# Mutating a nanobody against an XRE family transcriptional regulator

The target is an XRE family transcriptional regulator: MQKLTKKQKLRKQELKPKTKLRKERKKHELTTVFMADLIGLKDRRQYEQKESGKAPFHDYEISIISNYFHKTESELFF

The starting nanobody, numbered sequentially rather than by an antibody scheme: QVQLQESGGGSVQPGGSLTLSCAASGYTESITVMGWFRQAPGKENEGVAAITWRGGVTTYADSVKGRFTISRDNAKDTVYLRMNSLKPEDTAIYYCASITLDRRRRSANFYWGQGTQVTVSS

Structure prediction before any mutation:
Amino acid sequence: MQKLTKKQKLRKQELKPKTKLRKERKKHELTTVFMADLIGLKDRRQYEQKESGKAPFHDYEISIISNYFHKTESELFF
Amino acid sequence: QVQLQESGGGSVQPGGSLTLSCAASGYTESITVMGWFRQAPGKENEGVAAITWRGGVTTYADSVKGRFTISRDNAKDTVYLRMNSLKPEDTAIYYCASITLDRRRRSANFYWGQGTQVTVSS
Repeated sequence: MQKLTKKQKLRKQELKPKTKLRKERKKHELTTVFMADLIGLKDRRQYEQKESGKAPFHDYEISIISNYFHKTESELFF
Repeated sequence: QVQLQESGGGSVQPGGSLTLSCAASGYTESITVMGWFRQAPGKENEGVAAITWRGGVTTYADSVKGRFTISRDNAKDTVYLRMNSLKPEDTAIYYCASITLDRRRRSANFYWGQGTQVTVSS
């Protein structure tokens, strides 16, 4: 059985919908406009693309979000 | 580096009001969000309210909606938390927090104040 490299594992996670993140965001009643501002994106559409799995989160964006919600990357993005 | 200085904590009776202040100093132009967290004895940190630097978008914990208001004075790089209709369960240490973003280095920094005590008791 082949094991994924760290890079391949991260790519797989980057390209799928972030269902746990979406649930956490909605639990806190945060808009995608708020999330875009939080991680420094130009508009809510860029955030929506990342949350839906159509674009990857950069490592620092993941760090901001994980710290904001006080949850691990695994709890939100994997 | 950003420094955060909190003030305005104290003791009040149920139904009372307090306003917390948090002044940011240093390189504040990189701030993306400022807000307040609180920690009651024996409980985990809870986000209370936050406001974004761009757009002024606010968010509140369910437990404080309608009672607390976060605002910002752009000229002073200061955020305020106006707390009305205080309840015993609002008793906690309230921490100011800020997030800064360095887009060139793709890095973020998180800063916390020392905390200010709010006590609501009859």

All structures and binding outcomes here are computed predictions, with no measurements behind them.

## F110Y

Problem: The starting design has no reliable pose, so its contacts are unknown. Does F110Y, in the binder's CDR3 loop, push predicted affinity up or down?

Solution: Neither direction, it seems. The added hydroxyl leaves the pose unsettled, and the start remains the best design so far.

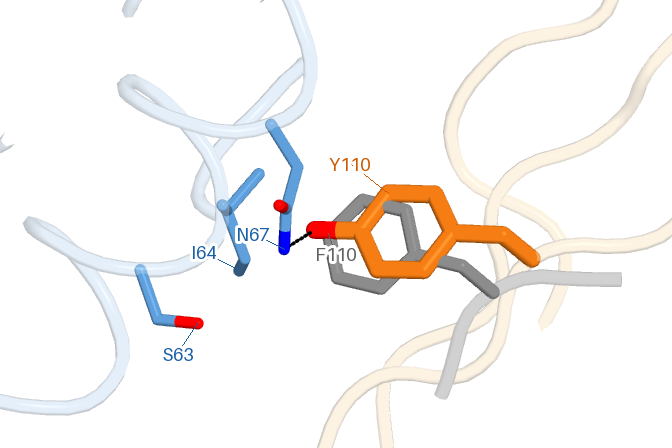
F110Y, with the old side chain gray, the new one orange, and target Ser63, Ile64 and Asn67 blue. In every panel, a dashed line is a polar contact in that particular model; the text follows the consensus of the predictions, so the two can differ.

## S107A

Problem: True or false: S107A, removing a CDR3 hydroxyl, costs predicted binding.

Solution: False; predicted binding is retained. Ala107 grazes target Tyr60, apparently too lightly to matter, and is not kept.

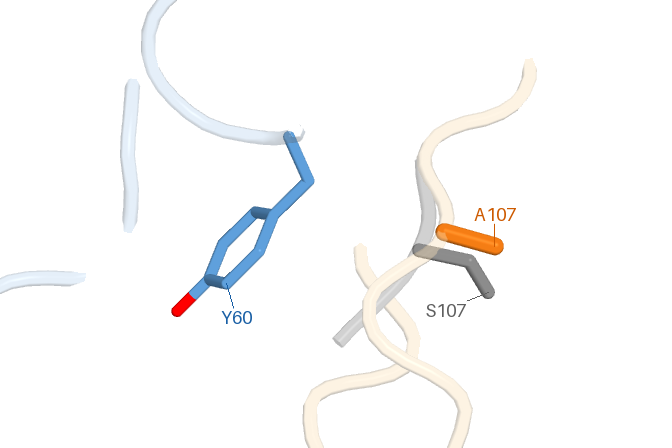
S107A with target Tyr60.

## T59P

Problem: Could T59P, placing a rigid proline in CDR2, give a tighter hold?

Solution: No, the modelled hold stays similar. The pose is still uncertain, and Thr59 stays.

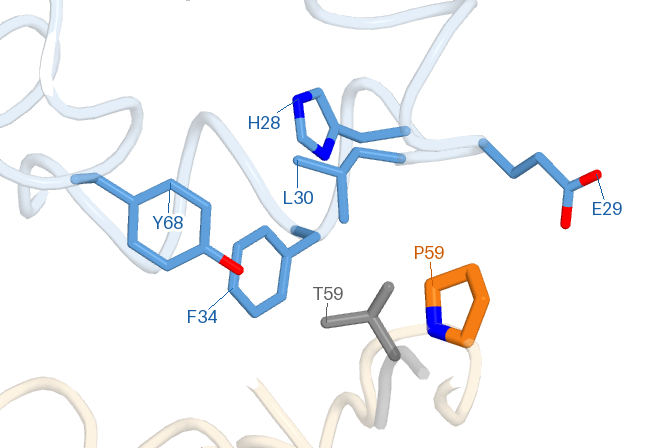
T59P with target Leu30, Phe34 and Tyr68.

## R103S

Problem: Would R103S, removing a positive charge from CDR3, hurt the binder's grip?

Solution: No, binding is expected to hold steady. No dependable pose emerges to explain why, and Arg103 stays.

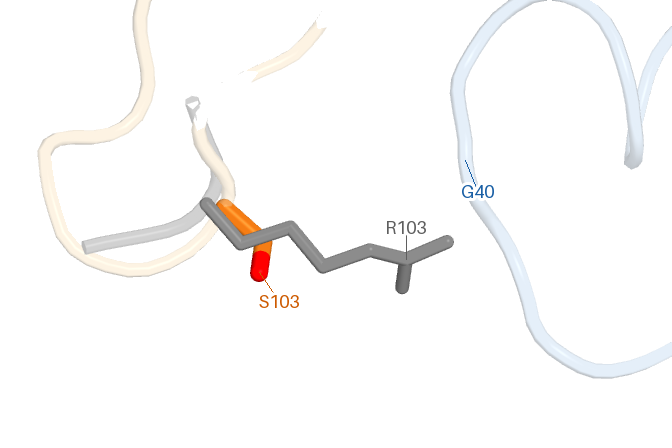
R103S with target Gly40.

## T52I

Problem: Does T52I, making CDR2 more hydrophobic, strengthen, weaken or preserve binding?

Solution: It weakens binding, by this prediction, and is dropped. Ile52 cannot be placed reliably, though threonine's hydroxyl or small size may matter.

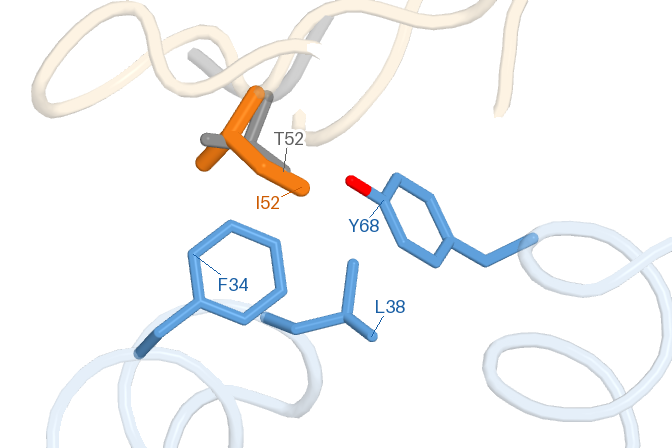
T52I with target Phe34, Leu38 and Tyr68, the old binder overlaid on the new pose.

## T32S

Problem: Rate T32S, removing a CDR1 methyl group, as positive, negative or null for predicted affinity.

Solution: Negative, most likely. No trustworthy contacts account for the loss, and Thr32 stays.

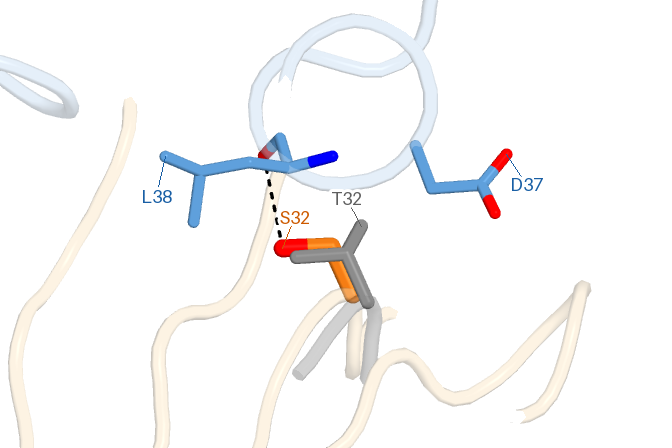
T32S with target Asp37 and Leu38.

## R54K

Problem: In your opinion, does R54K, which conserves a CDR2 charge, push predicted affinity up or down?

Solution: Apparently neither. Lys54 hydrogen-bonds to the backbone of target Leu41 and Lys42, perhaps a job either long, basic side chain can do. Arg54 stays.

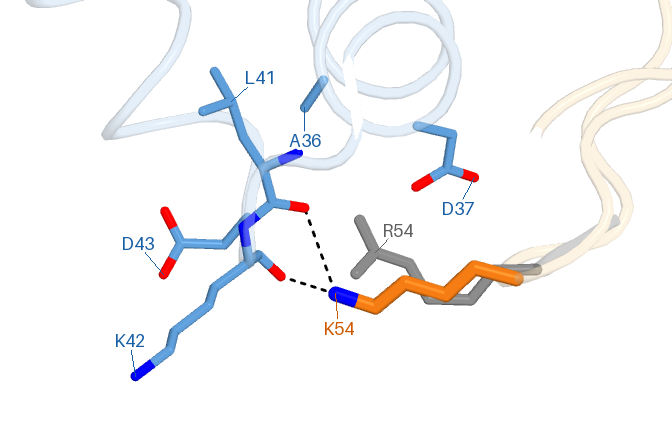
R54K with target Asp37, Leu41 and Lys42.

## T52H

Problem: True or false: T52H, putting an imidazole ring into CDR2, costs binding.

Solution: True, some predicted binding is lost, and Thr52 stays. The pose is unresolved, but histidine and isoleucine are both larger than threonine and lack its hydroxyl, suggesting that either feature could count.

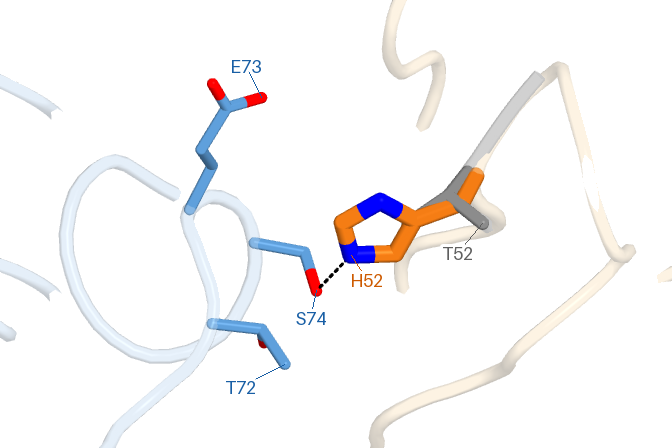
T52H with target Thr72, Glu73 and Ser74, the old binder overlaid on the new pose.

## L101K

Problem: Could L101K, trading a hydrophobic CDR3 residue for a charged one, tighten the hold?

Solution: No, the computed hold is looser. Lys101 has no dependable contacts, so a preference for nonpolar chemistry is only a guess. The start remains the best design so far.

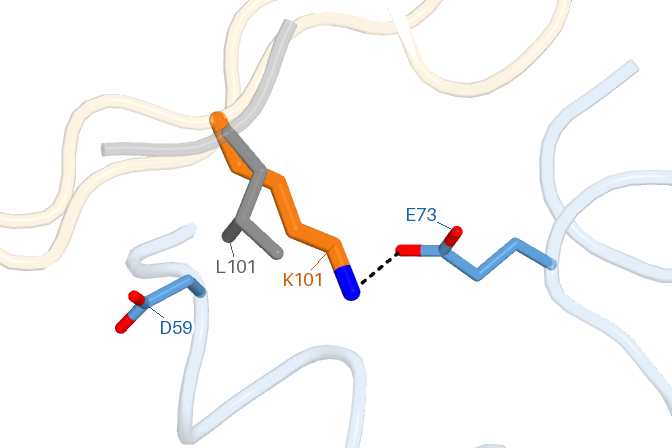
L101K with target Asp59 and Glu73, the old binder overlaid on the new pose.

## S107E

Problem: Ser107 in CDR3 has no established contacts. Would S107E hurt the binder's grip?

Solution: No, it greatly improves the predicted grip and is carried forward. Glu107 makes no consistent contact with the target, so direct interactions do not explain the gain. An effect on loop shape is one possibility.

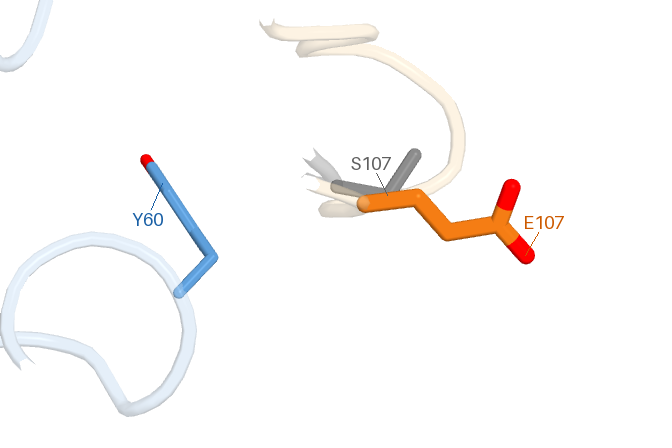
S107E with target Tyr60.

## L101P

Problem: In the S107E design, binder Leu101 rests against target Tyr60 and Ile64. Does L101P strengthen, weaken or preserve binding?

Solution: It weakens binding sharply, by this prediction, and the pose becomes uncertain. Proline may distort CDR3, and like lysine it gives up leucine's branched hydrophobic side chain. Leu101 stays.

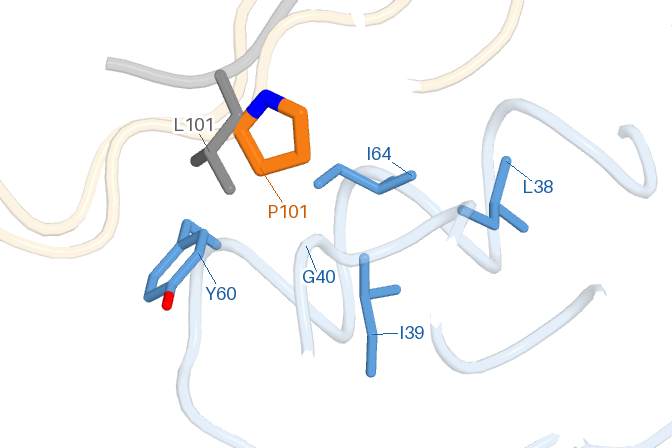
L101P with target Ile39, Tyr60 and Ile64.

## F110Y on the S107E design

Problem: Binder Phe110 now lies against target Ile64 and Asn67. Rate F110Y as positive, negative or null for predicted affinity.

Solution: Strongly negative, most likely, so it is dropped. The binder loses its defined pose, perhaps because a hydroxyl on the rigid ring does not fit. The same mutation may have looked harmless earlier because there was no settled interface to disrupt.

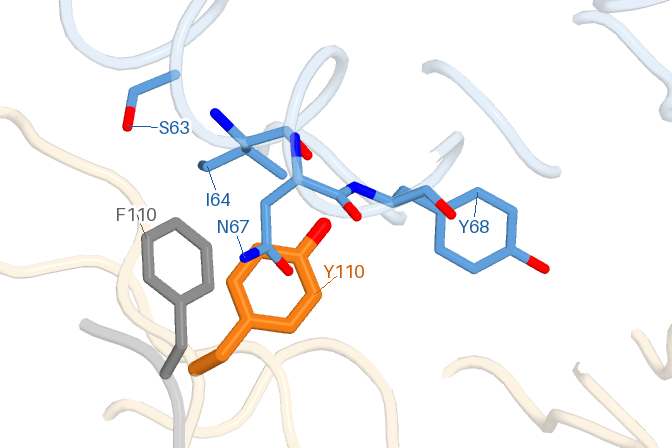
F110Y overlaid on the earlier design's pose, with target Ser63, Ile64, Asn67 and Tyr68.

## I99F

Problem: Ile99 in CDR3 touches target Ile64. Does I99F push predicted affinity up or down?

Solution: Up, by a large margin, making I99F+S107E the best design so far. Phe99 reaches target Asn67 and Tyr68 as well as Ile64. Binder Val33, Phe37 and Ala50 gain packing against target Phe34, His70 and Tyr68, respectively, while binder Arg103 loses a hydrogen bond to the target's Gly40 backbone. The broad ring probably covers this largely hydrophobic surface better and helps seat the other loops.

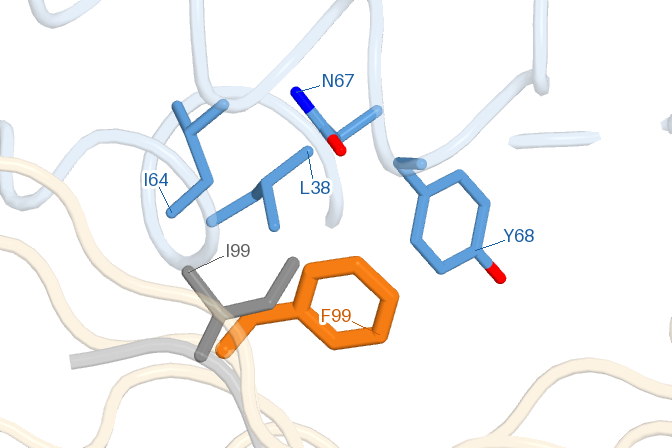
I99F with target Leu38, Ile64, Asn67 and Tyr68.

## R103N

Problem: Binder Arg103 forms a salt bridge with target Glu61 and a hydrogen bond to the target's Ile39 backbone, while lying near the like charge of target Lys50. True or false: R103N costs binding.

Solution: True, the predicted loss is large, and Arg103 stays. Asn103 finds no lasting partner, and binder Ala50 loses contact with target Tyr68. Arginine's reach and charge seem to outweigh any repulsion. R103S was tolerated, but in a design without a settled pose.

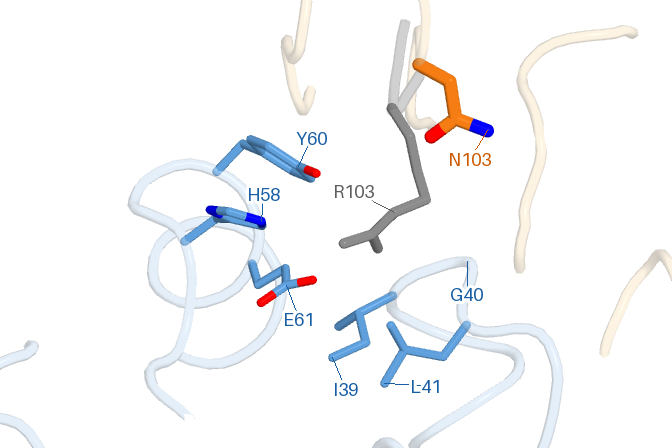
R103N with target Ile39, Tyr60 and Glu61.

## E107M

Problem: Binder Glu107 now just brushes target Tyr60. Could E107M give a tighter hold?

Solution: No, the predicted hold stays similar, and Glu107 is retained. Met107 also skims Tyr60, while binder Phe37 and Trp112 lose their packing against target His70. Negative charge thus seems unnecessary here; given alanine's earlier lack of effect, length may matter more.

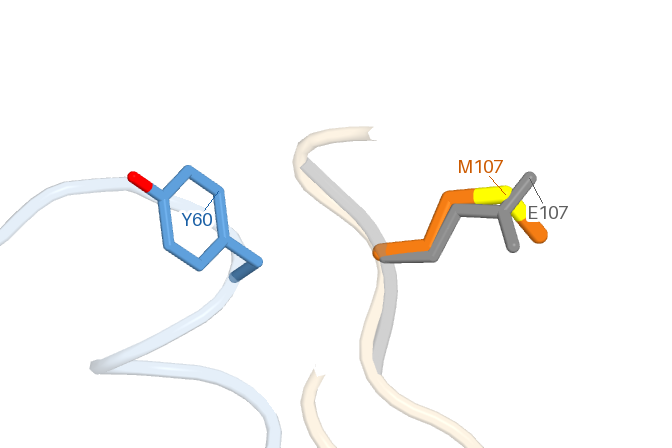
E107M with target Tyr60.

## F110Q

Problem: Binder Phe110 contacts target Ser63, Ile64 and Asn67. Would F110Q hurt the grip?

Solution: No, it improves the modelled grip and is kept. Gln110 both lies against target Asn67 and hydrogen-bonds to it. Binder Val33 gains contact with target Tyr68, and binder Arg103 adds packing and a hydrogen bond with target Tyr60, although binder Phe37 leaves target His70. A flexible amide can probably pair with Asn67 in a way that neither phenylalanine nor tyrosine can.

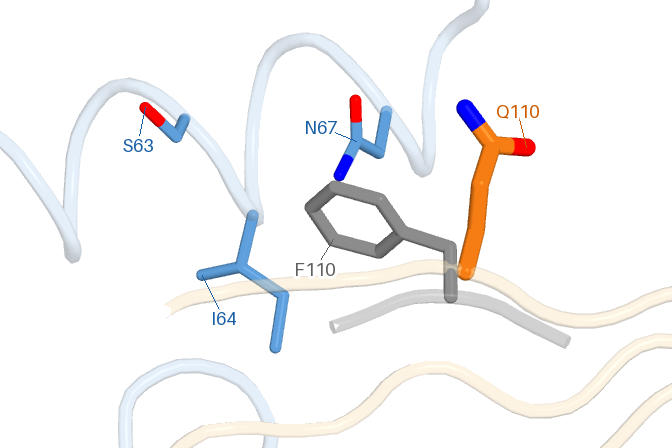
F110Q with target Ser63, Ile64 and Asn67.

## I99F+S107E+F110Q

The best design overall, predicted to bind far better than the start, is: QVQLQESGGGSVQPGGSLTLSCAASGYTESITVMGWFRQAPGKENEGVAAITWRGGVTTYADSVKGRFTISRDNAKDTVYLRMNSLKPEDTAIYYCASFTLDRRRREANQYWGQGTQVTVSS

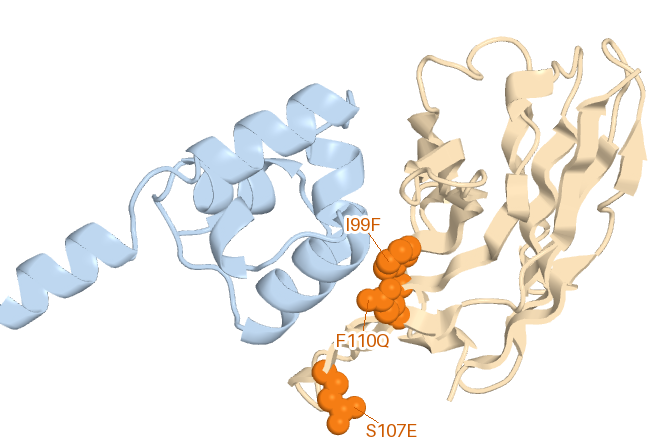
The final complex, with the target pale blue, the binder pale orange and the I99F+S107E+F110Q side chains as orange spheres.

The predictions favor hydrophobic packing at the center of the interface. Aromatic Phe99 and aliphatic Leu101 in CDR3 together cover target Ile39, Tyr60, Ile64 and Tyr68, while binder Val33, Ala50, Val57 and Thr59 gather around target Phe34.

Around this patch, they favor matched polar groups: a long, positive Arg103 for target Glu61 and an amide at binder position 110 for target Asn67. Target Asp37 takes a hydrogen bond from binder Thr52 and a salt bridge from binder Arg54, and binder Thr32 meets both the side chain and backbone of target Leu38. Glutamate or methionine suits binder position 107, for reasons the contacts leave open.

The predictions disfavor lysine or proline at binder position 101, isoleucine or histidine at 52, serine at 32 and, once the pose is established, asparagine at 103 or tyrosine at 110.